Editing a minibinder against an Odoribacteraceae sigma factor

The target is a sigma-70 family RNA polymerase sigma factor from Odoribacteraceae, possibly just one domain of it. Sigma factors direct bacterial RNA polymerase to promoters.

Target sequence: MTEHEFNESILPLAQHIYDFAANLTGNRTDAADITQDVLFKLWNSRNELSKIKNLRAWALKITRNLYYDTVKKYKPLYNEAQMFLHEQGASDLMTTIDNQETAALVRQIIETLPDTQREVILLREVEELEYDEIAQITGLGLNNIRTILSRARSRVKELLVKKYKISKYD

Starting binder, a 65-residue minibinder: PPPRGPDGKTAAERERERREEIRRQREIGLAALAMVDLLSEGIETEEEYQVERAKAIRYLAALAQ

The site is mostly helical. It includes target residues from Leu11 to Asp19, Asn99 to Ile110, Ile121 to Tyr131 and Leu149 to Lys168, and mixes charged side chains with hydrophobic ones. The binder meets it with two helices.

All structures and outcomes here are predicted by a model, and none comes from an experiment. Each mutant carries one edit to the binder and is compared with the parent sequence, meaning the best design so far.

Problem: What happens on changing arginine 53 to proline, in the binder's second helix?

Solution: The edit is predicted to be strongly deleterious. Arg53 forms salt bridges with the target's Glu125 and Glu128 and a hydrogen bond to the Glu125 backbone, whereas the mutant cannot be placed reliably on the target. Proline lacks the charge for those pairings and probably disturbs the helix too.

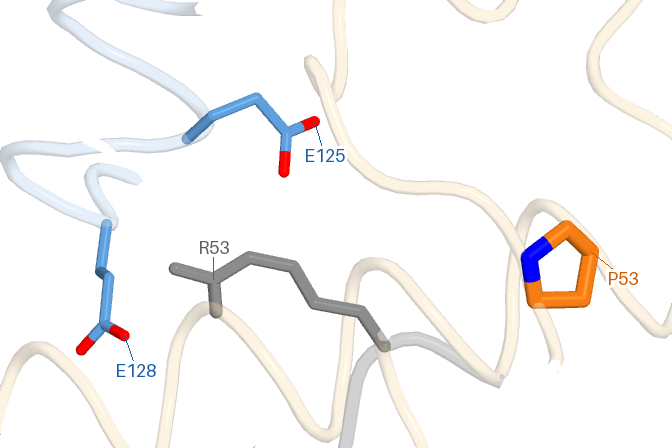
Arginine 53 to proline, laid onto the parent's pose by Glu125 and Glu128, with the old side chain gray, the new one orange and target residues blue. Each close-up shows one of several predicted models, with close polar atoms joined by dashes; the text follows the consensus of the predictions, so the two can differ.

Problem: How does arginine 26 to histidine fare in the first helix?

Solution: Predicted binding is greatly improved, and this mutant becomes the parent sequence. Arg26 hydrogen-bonds to the target's His16, leans on Val126 and forms salt bridges with Asp19 and Glu127, but lies near the target's positive Arg56. His26 gives up the salt bridges, hydrogen-bonds to both His16 and Asp19, and keeps the Val126 contact. A compact polar ring plausibly fits here without the charge repulsion, although several contacts elsewhere also shift.

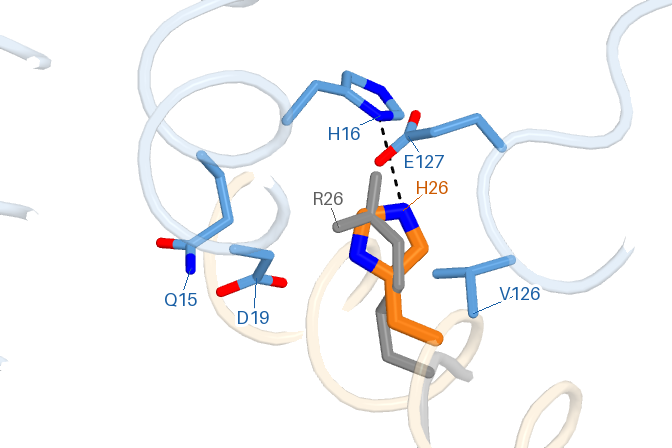
Arginine 26 to histidine, with target His16, Asp19, Val126 and Glu127.

Problem: What is the effect of leucine 33 to serine, in the first helix?

Solution: The mutant scores far below the parent sequence. Leu33 rests against the target's Ile121 and Glu125. Serine hydrogen-bonds to Glu125 but no longer reaches Ile121, and the binder's His26 loses its hold on target His16. One new hydrogen bond seems a poor exchange for hydrophobic bulk.

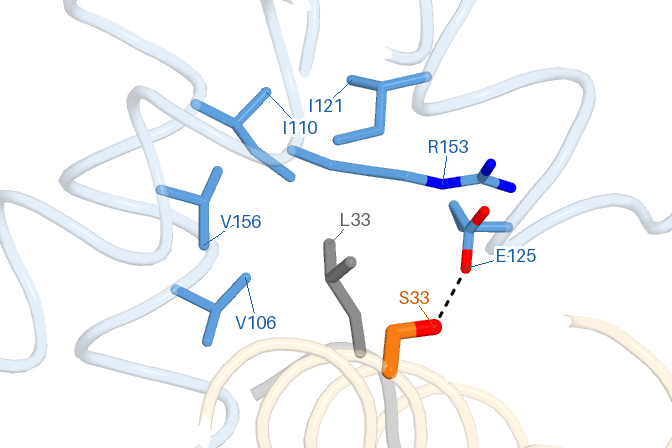
Leucine 33 to serine, with target Val106, Ile121 and Glu125.

Problem: Does leucine 39 to tyrosine, in the first helix, alter the prediction?

Solution: The edit is predicted to be neutral and is not kept. Leu39 touches the target's Met94, while tyrosine only grazes Lys168 and Tyr169, and the neighboring Leu38 picks up target Ile166. These minor contacts appear interchangeable.

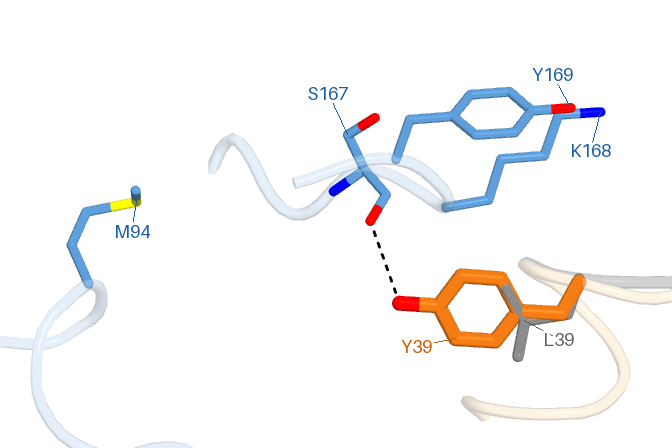
Leucine 39 to tyrosine, with target Met94, Lys168 and Tyr169.

Problem: What follows from arginine 53 to leucine?

Solution: Predicted binding is sharply reduced. Arginine's salt bridges to the target's Glu125 and Glu128 are impossible for leucine, and the model finds no dependable arrangement of the complex. Since leucine suits helices well, this result and the proline one together point to the loss of arginine's charge and hydrogen bonding as a shared cause.

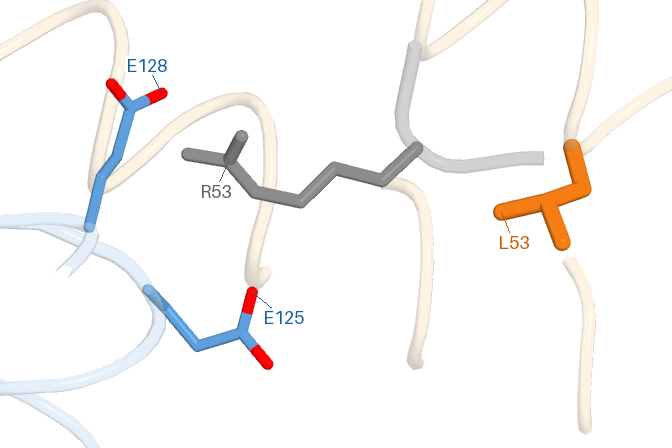
Arginine 53 to leucine, laid onto the parent's pose by target Glu125 and Glu128.

Problem: How does glutamate 41 to aspartate, in the loop between the helices, compare?

Solution: Predicted binding is essentially unchanged, so the parent sequence stays. Glu41 has no lasting contact with the target, and aspartate just brushes its Lys157. The edit preserves the negative charge at a position outside the main interface, which may be why it matters little.

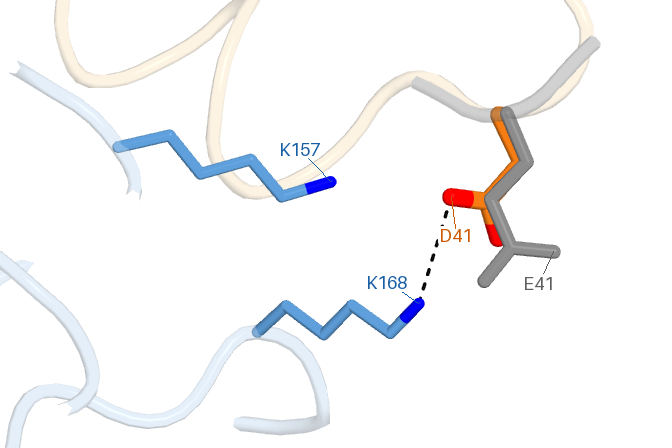
Glutamate 41 to aspartate, with target Lys157 and Lys168.

Problem: What does glutamate 27 to tyrosine do in the first helix?

Solution: The mutant scores well below the parent sequence, by a large margin. Glu27 lies against the target's Ala103, and with tyrosine the binder's placement becomes uncertain. The ring may be too bulky for this spot, or the negative charge may matter, but that lone contact does not settle the cause.

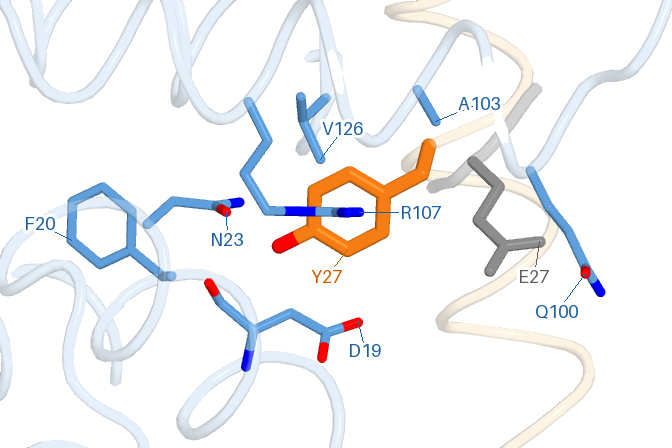
Glutamate 27 to tyrosine, laid onto the parent's pose near target Gln100, Ala103 and Arg107.

Problem: What is the result of leucine 33 to alanine?

Solution: This edit is predicted to be highly deleterious. Leucine reaches the target's Ile121 and Glu125, while the alanine mutant yields no trustworthy binding geometry. Alanine is nonpolar and favors helices, so what it shares with serine is probably the problem: both are too short to fill the space.

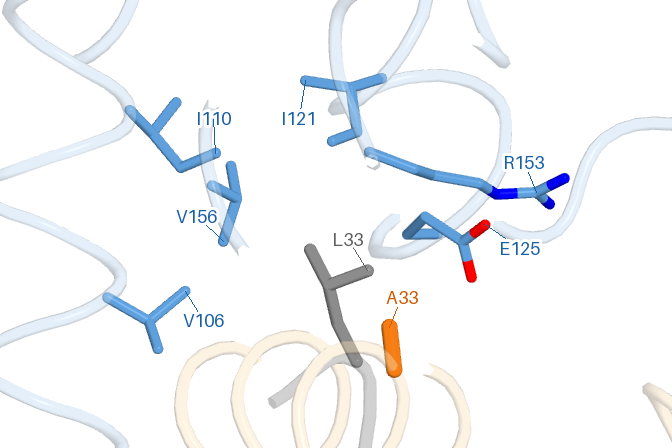
Leucine 33 to alanine, with target Val106, Ile121 and Glu125.

Problem: How does the loop take glutamate 41 to tyrosine?

Solution: Predicted binding is reduced. Neither residue touches the target consistently, and the only contact lost is between the binder's Tyr49 and target Glu125, so the contacts offer little explanation. Given that aspartate is tolerated, the loop may prefer an acidic residue to an aromatic one.

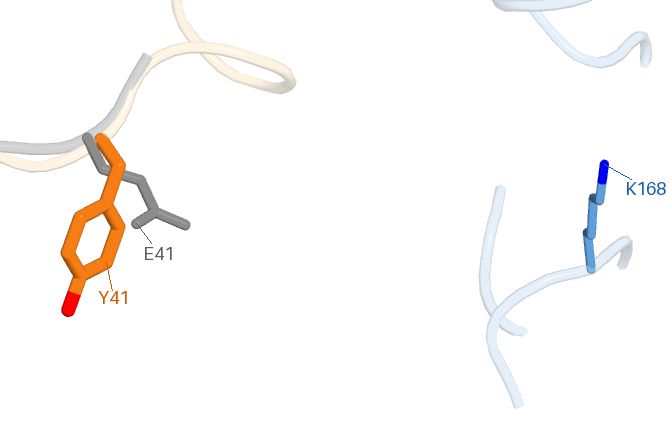
Glutamate 41 to tyrosine, with target Lys168.

Problem: What comes of leucine 60 to phenylalanine, late in the second helix?

Solution: The mutant scores level with the parent sequence and is set aside. Both side chains lie against the target's Asn99. A backbone hydrogen bond to Asn99 disappears while the binder's Ala31 gains contact with that residue, and the larger ring brings no evident advantage.

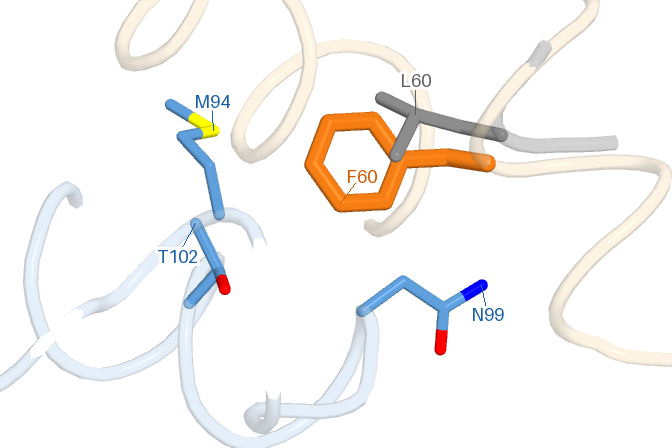
Leucine 60 to phenylalanine, with target Met94, Asn99 and Thr102.

Problem: What happens with histidine 26 to phenylalanine?

Solution: A large drop in binding is predicted. Phenylalanine still sits against the target's His16, Asp19 and Val126 and also reaches Glu127, but it cannot make histidine's hydrogen bonds to His16 and Asp19. The position apparently needs the ring's polar nitrogens as well as its flat shape.

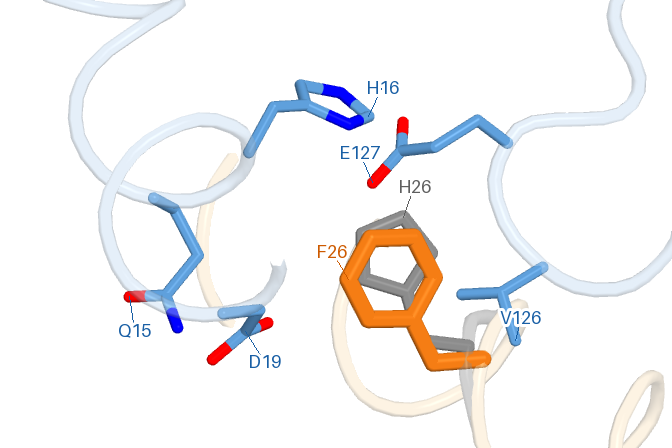
Histidine 26 to phenylalanine, with target His16, Asp19, Val126 and Glu127.

Problem: How does tyrosine 49 to glutamate fare in the second helix?

Solution: It is predicted to be severely deleterious. Tyr49 rests against the target's Glu125 and Arg153, and without it the model cannot dock the binder with confidence. Glutamate could in principle pair with Arg153, but it removes a broad aromatic surface and may be repelled by Glu125.

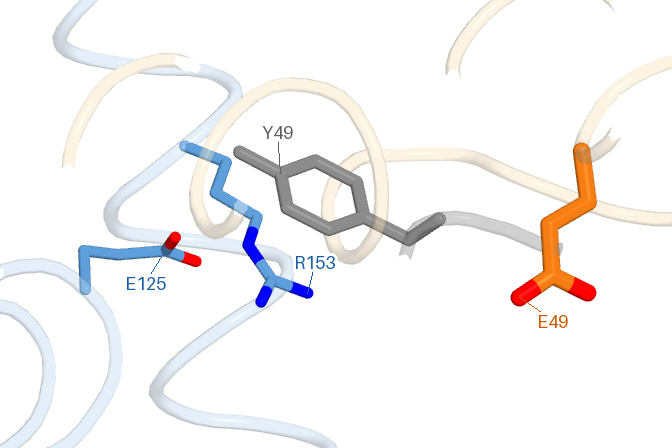
Tyrosine 49 to glutamate, laid onto the parent's pose by target Glu125 and Arg153.

Problem: What does leucine 63 to isoleucine, near the binder's C-terminus, do?

Solution: Predicted binding is about unchanged, and the edit is dropped. Leucine touches the target's Ile97, whereas isoleucine makes no persistent contact. The binder's Tyr49 also leaves target Glu125, which suggests that both contacts are dispensable.

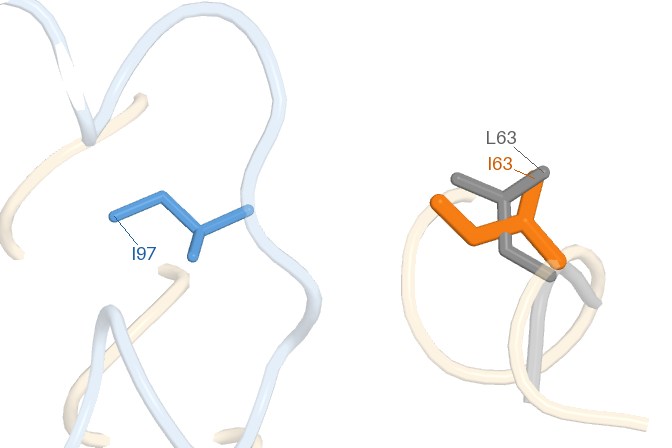
Leucine 63 to isoleucine, with target Ile97.

Problem: What is the effect of leucine 30 to asparagine, in the first helix?

Solution: The mutant scores far below the parent sequence. Leu30 nestles among the target's Ala103, Val106 and Val126, and the asparagine version has no reliable bound position. Those side chains offer an amide no hydrogen-bond partners, so burying one there is likely to be costly.

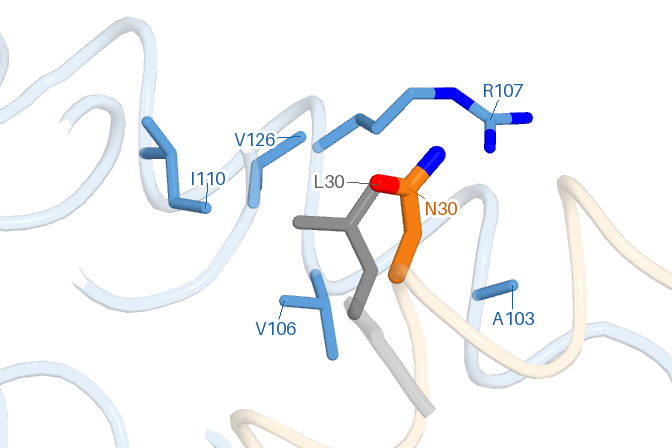
Leucine 30 to asparagine, with target Ala103, Val106 and Val126.

Problem: How does isoleucine 57 to phenylalanine, in the second helix, compare?

Solution: The edit is predicted to be deleterious. Either residue only skims the target's Glu128. Elsewhere the binder's Tyr49, Arg53 and Leu60 each lose a contact, while Ala31 and Gln50 each gain one. The larger ring may nudge the second helix out of place, though its own contacts do not explain the decline.

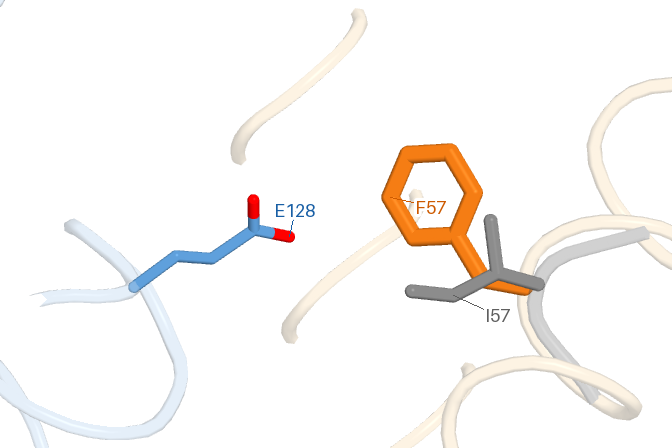
Isoleucine 57 to phenylalanine, with target Glu128.

Problem: What follows from glycine 29 to arginine, in the first helix?

Solution: The edit is predicted to be beneficial, and the mutant becomes the parent sequence, carrying both His26 and Arg29. Glycine makes only glancing contact with the target's Glu125. Arginine lies along Val126 and Glu128, hydrogen-bonds to the Val126 backbone and forms a salt bridge with Glu128. Its reach and positive charge appear to suit this acidic stretch, and replacing glycine may also steady the helix.

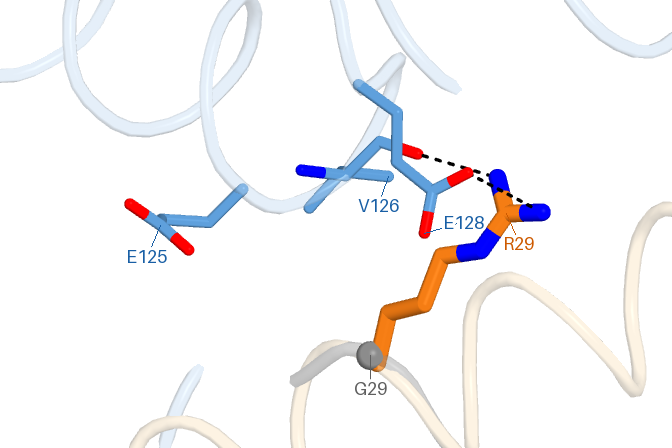
Glycine 29 to arginine, with target Glu125, Val126 and Glu128.

Problem: What is the result of leucine 33 to methionine?

Solution: The edit is predicted to be neutral, so leucine stays. Methionine keeps the contacts with the target's Ile121 and Glu125 and adds Val106, while nearby binder residues reach target Leu160 and Val161. Unlike serine and alanine, it seems large enough to fill the space, yet the extra contacts bring no predicted gain.

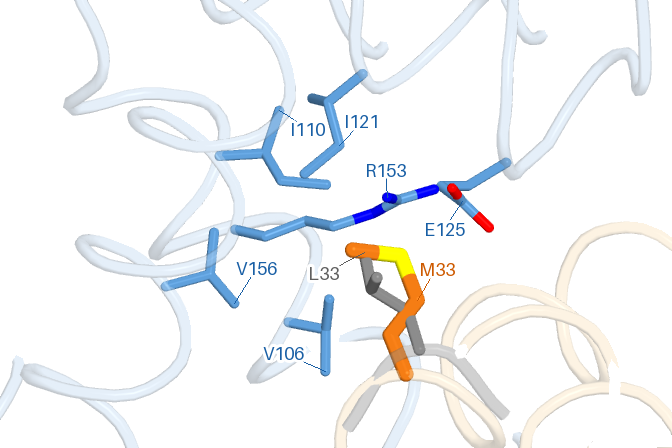
Leucine 33 to methionine, with target Val106, Ile121 and Glu125.

Problem: What comes of leucine 60 to asparagine?

Solution: The mutant scores about the same as the parent sequence and is not adopted. Like leucine, asparagine touches the target's Asn99 and hydrogen-bonds to it through the backbone. With phenylalanine also tolerated, side-chain identity seems to count for little here.

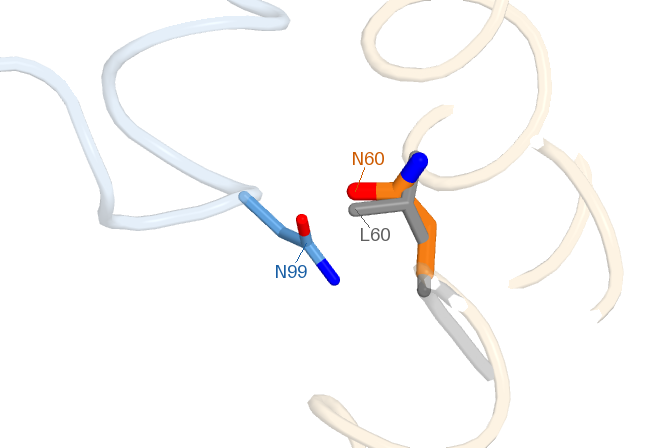
Leucine 60 to asparagine, with target Asn99.

The best design overall carries two edits, arginine 26 to histidine and glycine 29 to arginine. It scores far above the starting binder, and its interface is predicted with confidence.

Final sequence: PPPRGPDGKTAAERERERREEIRRQHEIRLAALAMVDLLSEGIETEEEYQVERAKAIRYLAALAQ

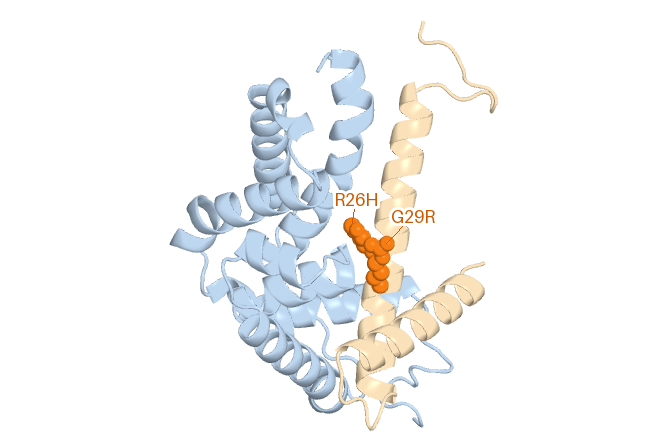
The whole final complex, with the target pale blue, the binder pale orange and the side chains that differ from the start as orange spheres.

The predictions favor a hydrophobic center flanked by well-matched polar groups. On the binder, the center is Leu30, against target Ala103, Val106 and Val126, together with leucine or methionine at 33, against Ile121. On one side, histidine at 26 is preferred to arginine or phenylalanine and hydrogen-bonds to target His16 and Asp19. On the other, arginines at 29 and 53 engage the target's acidic stretch from Glu125 to Glu128, and Tyr49 covers its Arg153. The binder's Glu46 pairs with target Arg124 and Arg153, but no mutant tests its importance.

The predictions argue against a polar residue at 30, a small one at 33, loss of the arginine at 53 and glutamate at 49. They also disfavor the bulky aromatic residues tried at 26, 27, 41 and 57. Positions 39, 60 and 63 accept the substitutions tried, with no predicted benefit.